The binder covers a mostly loop-built surface of a MOSC domain-containing protein from Clostridiaceae, where aromatic rings lie among lysines and exposed backbone. It is a 73-residue minibinder that meets this surface with two helices. Every structure and binding outcome here comes from computation, not experiment.

Target sequence: MSRVGHIICYSAKGMPGQSMDKVTLLKDLGIEGDYHATGGDRQVTLISQKAKAWMRAKEVPGFCFAKFKENIVVEDLLLEGLPEEGQLVVGEALLQLTPTRKTCYEKYCTLVHEKEVCKLIQEVRFARVKAGGVITVGMEIIVKETSP

Starting binder: GVTYEHEGLRIRMEQTEDKWRAILIDGDKSEVVELPKEYDTDEDKQVAIMKAAEKLGIPQARVLRVLYVSANQ

Structure prediction before any mutation:
């Protein structure tokens, strides 16, 4: 069963993230109180728990590991295999996955130089908030496909 | 300023009104890098640190480890 595993909010640029038990998603904007909540195609940043575990296990980190900031860690759900424009239902909130993907900084990345597959790049997705609502850690995530 | 240290590599970072700068220190060797405020994204800062480390002969992996370990503290 796919679930919200962890929620992180960033109050200002350069500040450490704050773990939240719950947050309010604001339609067309992002997470209330999150400094990234400015609209556009990257309103909410999602990563799978499996990718987070992989990052923690790496002896040599990738270029992006130190700077990457996520909002929602999803459990029992791999994001790479989801449709480009799939939707995630979380309670009354609806997240629309966007086609925008995380940029890879190849020149200075040891993973790329050693030809390793980067699960961070594979398992990060951005979403727009199509319908707002309160979400909490432990809520079920229901994957829906947008009709062609 | 903020200082990251791991396995003998120290990276001290400072933000002023006009610029961001970092000082890398590895034993007796050091290198300073600065970025004007308009080029101070997190990625630009990390690239600048990596370039400074290249000048000191510090492997990329060692730099990335200092940054990642410190960011998770």

Each trial alters the running best, initially the starting binder, and its substitutions are kept only if the variant outperforms it.

## Trial 1: Glu54 and Leu67

What happens with aspartate in place of Glu54 in the first helix and phenylalanine in place of Leu67 in the second? The pair underperforms in silico. Position 54 has no lasting target contact either way, and phenylalanine, like leucine, only grazes target Ala66. Binder Ala61 slips off target Val60, but neither substitution can be singled out.

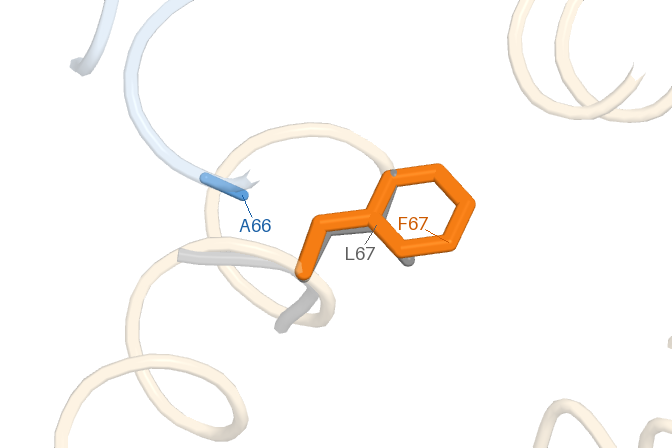
Phenylalanine in place of Leu67 near target Ala66, with the old side chain gray, the new one orange and the target blue. In every panel, a dashed line is a polar contact in that particular model; the discussion ignores those that don't recur across predictions.

## Trial 2: Glu43 and Tyr68

How about glutamine in place of Glu43 and valine in place of Tyr68, one on each helix? The computed outcome is essentially unchanged. Glutamine rests on target Tyr105 as glutamate does, while valine keeps target Pro61 and trades Phe65 for Ala66. In this combination, neither the charge nor the ring seems essential.

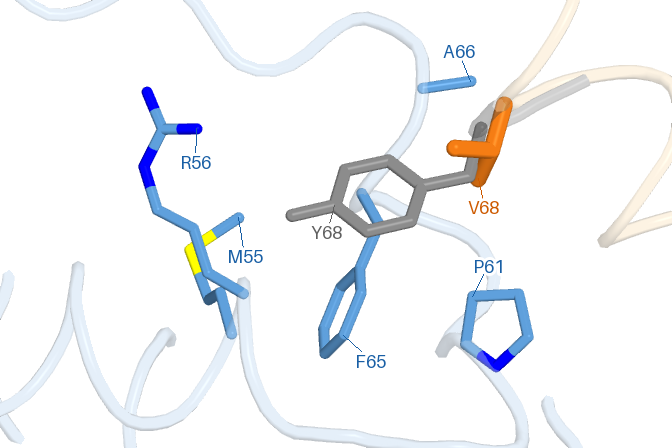
Valine in place of Tyr68, with target Pro61, Phe65 and Ala66.

## Trial 3: Val47 and Arg65

What follows from isoleucine in place of Val47 and lysine in place of Arg65? This is a predicted gain, and both enter the running best. Isoleucine, one carbon larger, keeps target Phe63 and Tyr108 and also reaches Tyr105. Lysine stays against target Pro61 and adds a hydrogen bond to the backbone of Glu59. Either or both may be responsible.

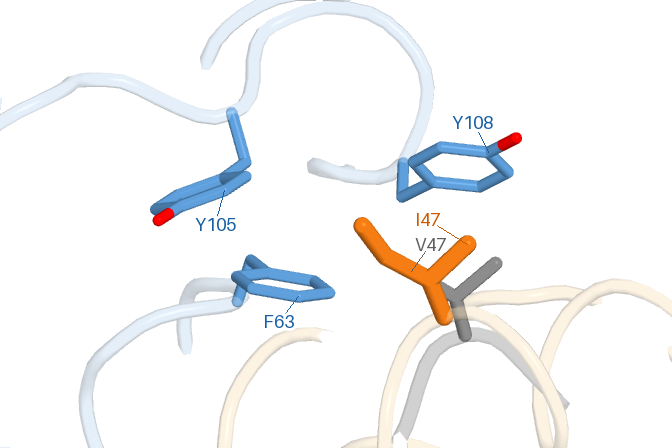
Isoleucine in place of Val47, with target Phe63, Tyr105 and Tyr108.

## Trial 4: Gln46 and Tyr68

Does the interface suit tyrosine in place of Gln46 and phenylalanine in place of Tyr68? The combination is computed to be unfavorable. Phenylalanine preserves the contacts at 68. Tyrosine at 46 spreads over target Phe63, Ala66 and Lys67 but lacks glutamine's hydrogen bond to the Phe63 backbone, a plausible though unisolated cause.

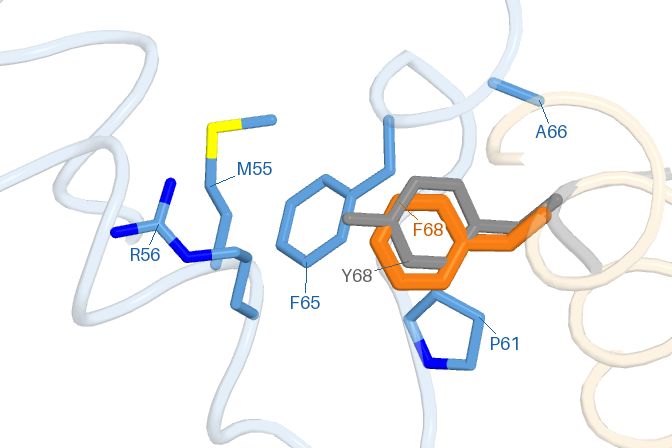
Phenylalanine in place of Tyr68, with target Pro61, Phe65 and Ala66.

## Trial 5: Gln46

What does glutamate in place of Gln46 do alone? It brings a large predicted loss, and no reliable bound pose emerges. Glutamate has nearly glutamine's shape, but its carboxylate cannot donate a hydrogen bond, which suggests that the backbone of target Phe63 needs a donor here.

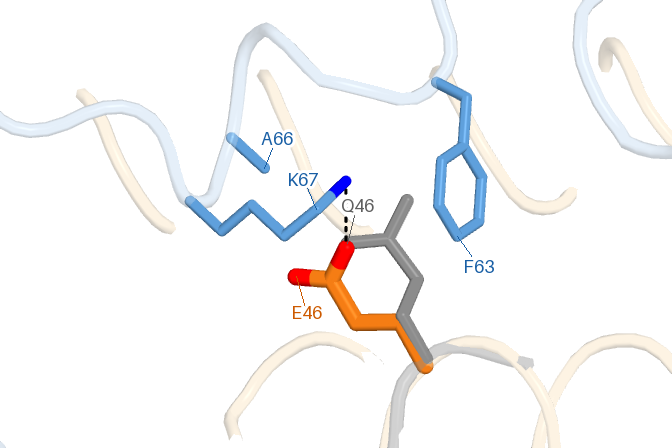
Glutamate in place of Gln46, with target Phe63, Ala66 and Lys67.

## Trial 6: Gln46

And valine in place of Gln46? It underperforms in silico. Valine lies against target Phe63 and Lys67 without the backbone hydrogen bond, and binder Lys51 leaves target Tyr108. Nonpolar contact apparently does not make up for the amide.

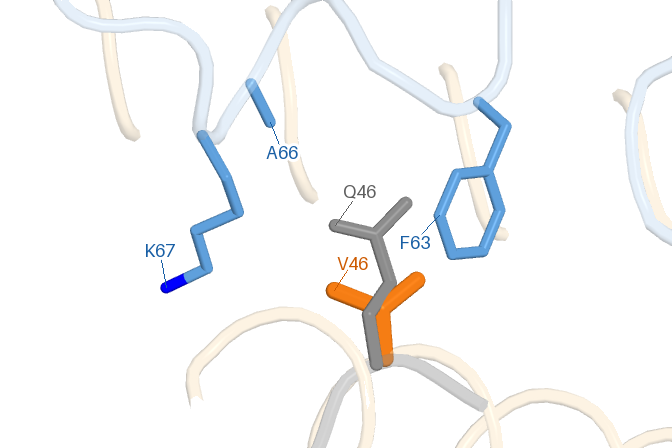
Valine in place of Gln46, with target Phe63, Ala66 and Lys67.

## Trial 7: Ile47 and Tyr68

How does the binder fare with leucine in place of Ile47 and glycine in place of Tyr68? The predicted loss is large, with no dependable pose. Leucine branches differently and may fit the target's aromatic rings poorly. Glycine removes the side chain covering target Pro61, Phe65 and Ala66, and tends to loosen helices. Their effects cannot be separated.

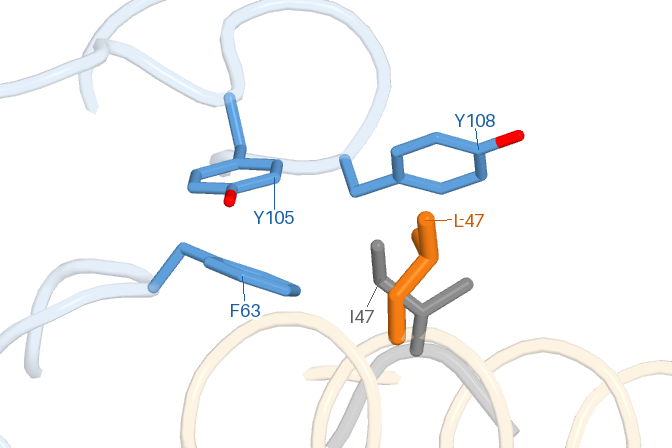
Leucine in place of Ile47, with target Phe63, Tyr105 and Tyr108.

## Trial 8: Lys51

Does arginine in place of Lys51, on the first helix, matter? In silico it makes no real difference, so lysine stays. Both long, positively charged side chains lie against target Tyr108 and seem to serve equally.

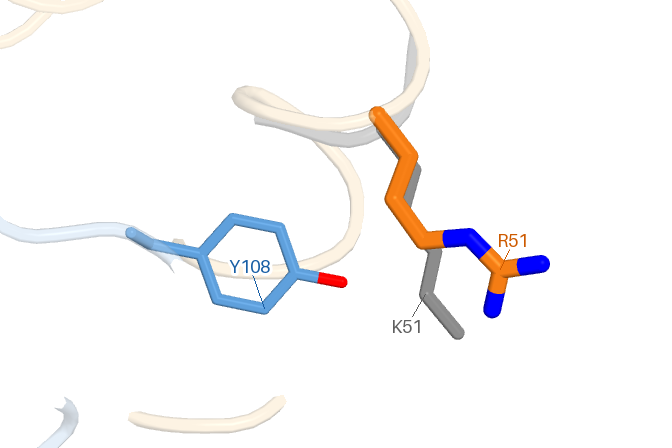
Arginine in place of Lys51, with target Tyr108.

## Trial 9: Leu64

What comes of tyrosine in place of Leu64, on the second helix? It is computed to be strongly unfavorable. Leucine sits against target Pro61, Gly62 and Phe63. Tyrosine keeps only Phe63 of these, while touching target Tyr108 and hydrogen-bonding to its backbone. Binder Met50 and Lys51 lose Tyr108, and binder Gln60 loses its bond to the target Lys107 backbone, so the long ring probably displaces its neighbors.

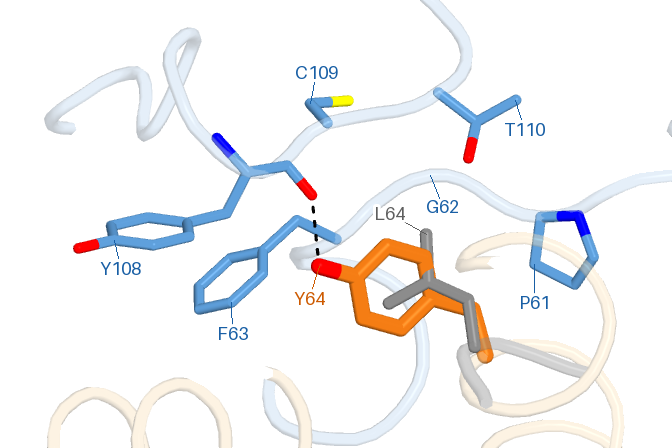
Tyrosine in place of Leu64, with target Pro61, Gly62, Phe63 and Tyr108.

## Trial 10: Gln46 and Leu67

What about phenylalanine in place of Gln46 with valine in place of Leu67? Together they underperform badly in silico. Valine settles against target Ala66, and phenylalanine touches target Phe63 without bonding to its backbone. Binder Ile47 and Lys51 also lose target Tyr105 and Tyr108, respectively. This fits a need for glutamine, though valine may contribute.

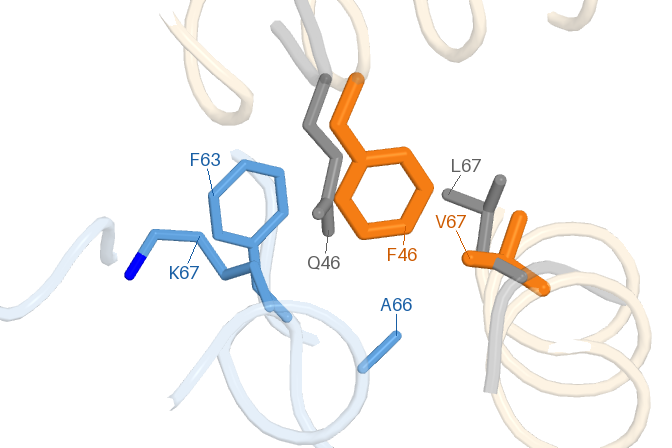
Phenylalanine in place of Gln46 and valine in place of Leu67, with target Phe63, Ala66 and Lys67.

## Trial 11: Ile47

What is the effect of tyrosine in place of Ile47? A large predicted loss follows, and the complex cannot be modelled with confidence. Isoleucine nestles among target Phe63, Tyr105 and Tyr108, a space that may be too tight for another ring.

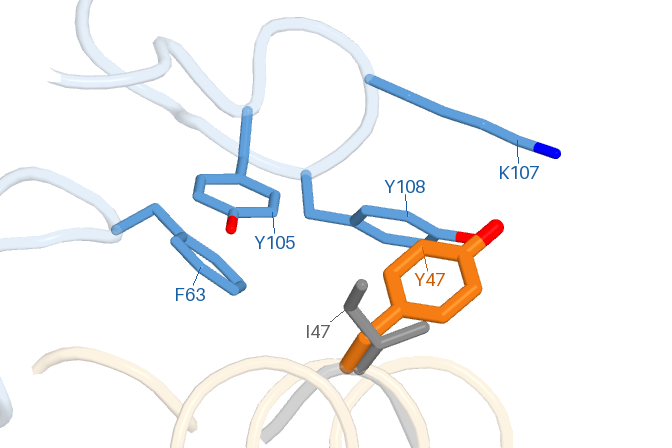
Tyrosine in place of Ile47, laid onto the earlier design's pose, with target Phe63, Tyr105 and Tyr108.

## Trial 12: Leu64

How does histidine in place of Leu64 compare? It outperforms by a wide margin in silico and joins the running best. Histidine retains leucine's contacts with target Pro61, Gly62 and Phe63, adds Cys109 and Thr110, and hydrogen-bonds to the backbones of Pro61 and Tyr108. Binder Met50 now reaches target Phe63, and binder Gln60 exchanges its bond to target His113 for one to the Thr110 backbone. Smaller than tyrosine and more polar than leucine, histidine seems able to bridge the two target loops without crowding them.

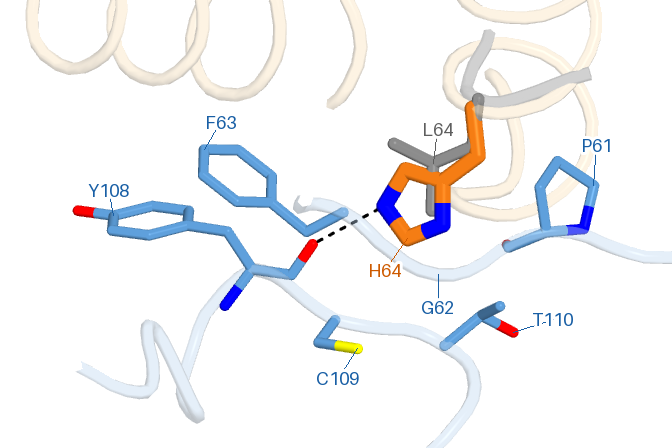
Histidine in place of Leu64, with target Pro61, Gly62, Phe63, Tyr108, Cys109 and Thr110.

## Trial 13: Glu43 and Gln60

What results from aspartate in place of Glu43 and glutamate in place of Gln60? The pair gives a predicted loss. Aspartate gains a salt bridge to target Lys67 and a hydrogen bond to Tyr105. Glutamate bonds to target His113 but gives up glutamine's bonds to the Lys107 and Thr110 backbones, while binder Ile47 loses target Phe63. These losses may outweigh the new pairings, though neither substitution is tested alone.

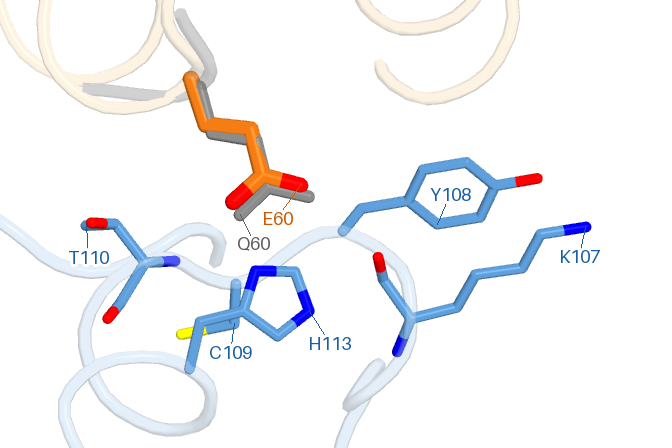
Glutamate in place of Gln60, with target Lys107, Tyr108, Thr110 and His113.

## Trial 14: Lys19 and Gln46

What if valine in place of Lys19, on the third strand, accompanies glutamate in place of Gln46? The result is computed to be strongly unfavorable, without a trustworthy pose. Lys19 has no stable target contact to lose, so the missing donor at 46 is the likelier cause.

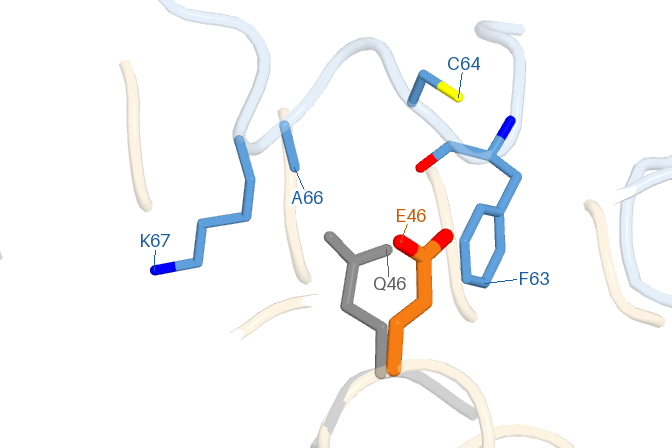
Glutamate in place of Gln46, laid onto the earlier design's pose, with target Phe63, Ala66 and Lys67.

## Trial 15: Asp44 and Gln46

How does proline in place of Asp44 combine with glutamate in place of Gln46? This variant underperforms in silico. Proline touches target Tyr105, whereas aspartate has no steady partner. Glutamate forms a salt bridge with target Lys67, but the Phe63 backbone bond is gone.

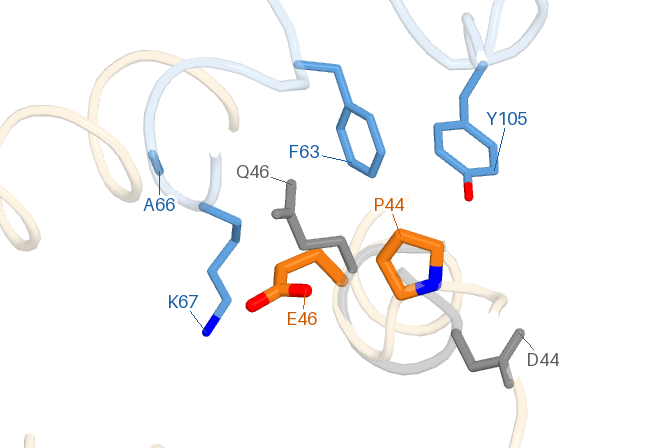
Proline in place of Asp44 and glutamate in place of Gln46, with target Phe63, Lys67 and Tyr105.

## Trial 16: Asp44

What does proline in place of Asp44 do by itself? It is computed to be unfavorable. Neither residue holds a target contact here, and binder Asp40 actually gains a backbone hydrogen bond with target Lys13. The contacts leave the loss unexplained, though proline may disturb the first helix.

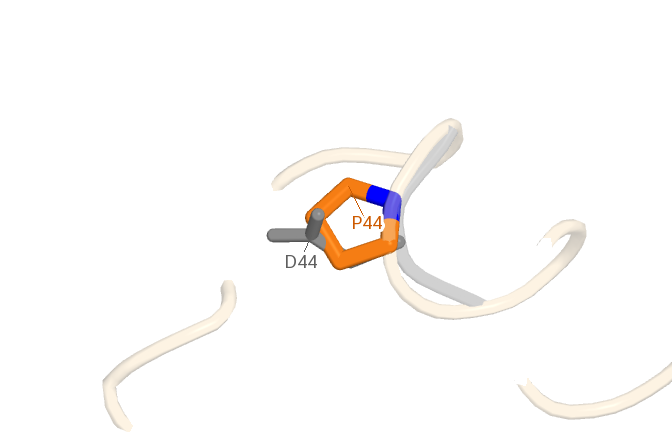
Proline in place of Asp44, with no target residue close enough to draw.

## Trial 17: Gln46

And glutamate in place of Gln46 alone, now that the binder carries His64? The predicted loss is large. Glutamate touches target Phe63 and pairs with Lys67, yet the salt bridge apparently cannot replace the backbone hydrogen bond. Why the loss is milder alongside proline at 44 is unclear.

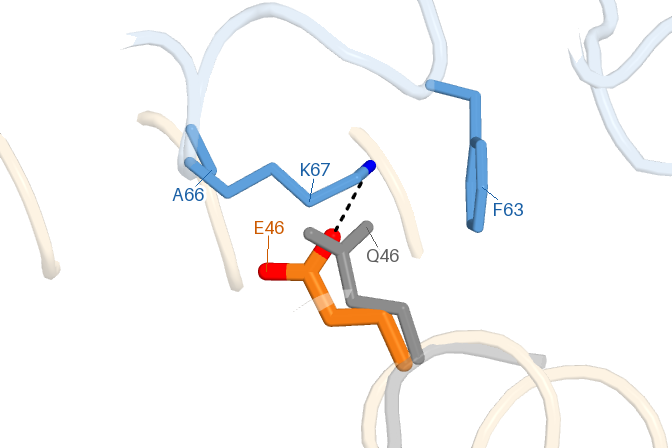
Glutamate in place of Gln46, with target Phe63, Ala66 and Lys67.

## Trial 18: Glu43 and Asp44

Where does methionine in place of Glu43 lead, together with proline in place of Asp44? It leads to a predicted loss. Methionine keeps target Tyr105 and adds Phe63, proline finds no lasting partner, and binder Gln60 packs against target Thr110 no longer. Since proline alone also underperforms, methionine's own effect is uncertain.

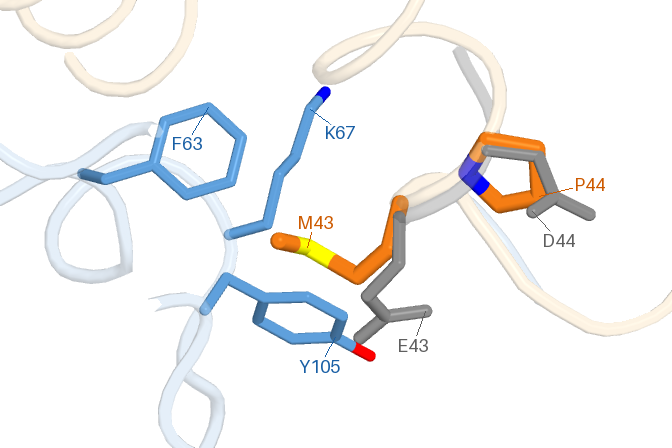
Methionine in place of Glu43 and proline in place of Asp44, with target Phe63, Lys67 and Tyr105.

## Trial 19: Val66

What happens with alanine in place of Val66, on the second helix? The variant underperforms in silico. Neither side chain holds on to the target, but neighboring binder Lys65 loses its bond to the target Glu59 backbone. Valine may help position the helix.

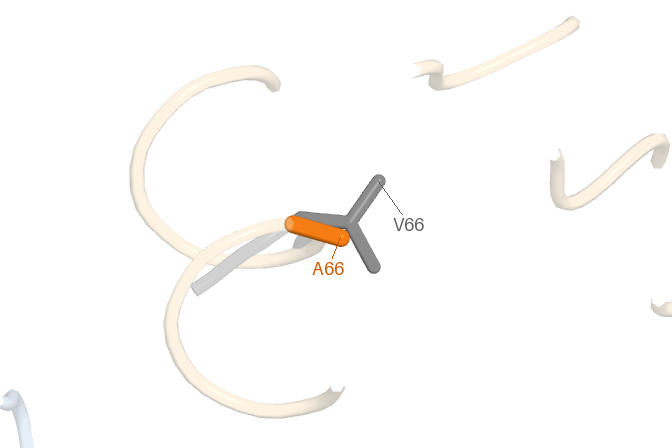
Alanine in place of Val66, with no target residue close enough to draw.

## What the predictions favor

The overall best comes from trial 12 and far outperforms the start in silico, with a confidently predicted interface. It carries isoleucine in place of Val47, histidine in place of Leu64 and lysine in place of Arg65.

Final binder: GVTYEHEGLRIRMEQTEDKWRAILIDGDKSEVVELPKEYDTDEDKQIAIMKAAEKLGIPQARVHKVLYVSANQ

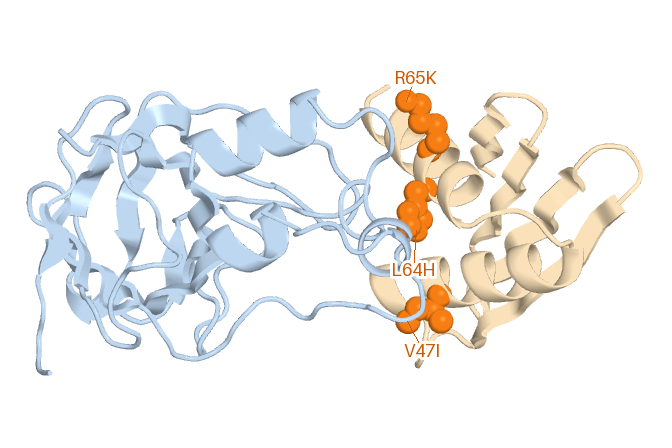
The final complex, with the target pale blue, the binder pale orange and the side chains that differ from the start as orange spheres.

The predictions favor a binder that packs against the target's aromatic rings while hydrogen-bonding to its loop backbone. The clearest preferences are a compact polar ring, histidine, at binder position 64 and a neutral amide, glutamine, at 46. Glutamine at 60 appears to serve the backbone similarly. Isoleucine at 47, among target Phe63, Tyr105 and Tyr108, and lysine at 65, by the target Glu59 backbone, are favored as a pair. Position 51 accepts lysine or arginine, and 43 and 68 tolerate some change.

The predictions argue against tyrosine at 47 or 64, proline at 44 and alanine at 66. At 46 they disfavor every replacement tried, even glutamate when it gains a salt bridge, so the bond to the target Phe63 backbone looks worth keeping.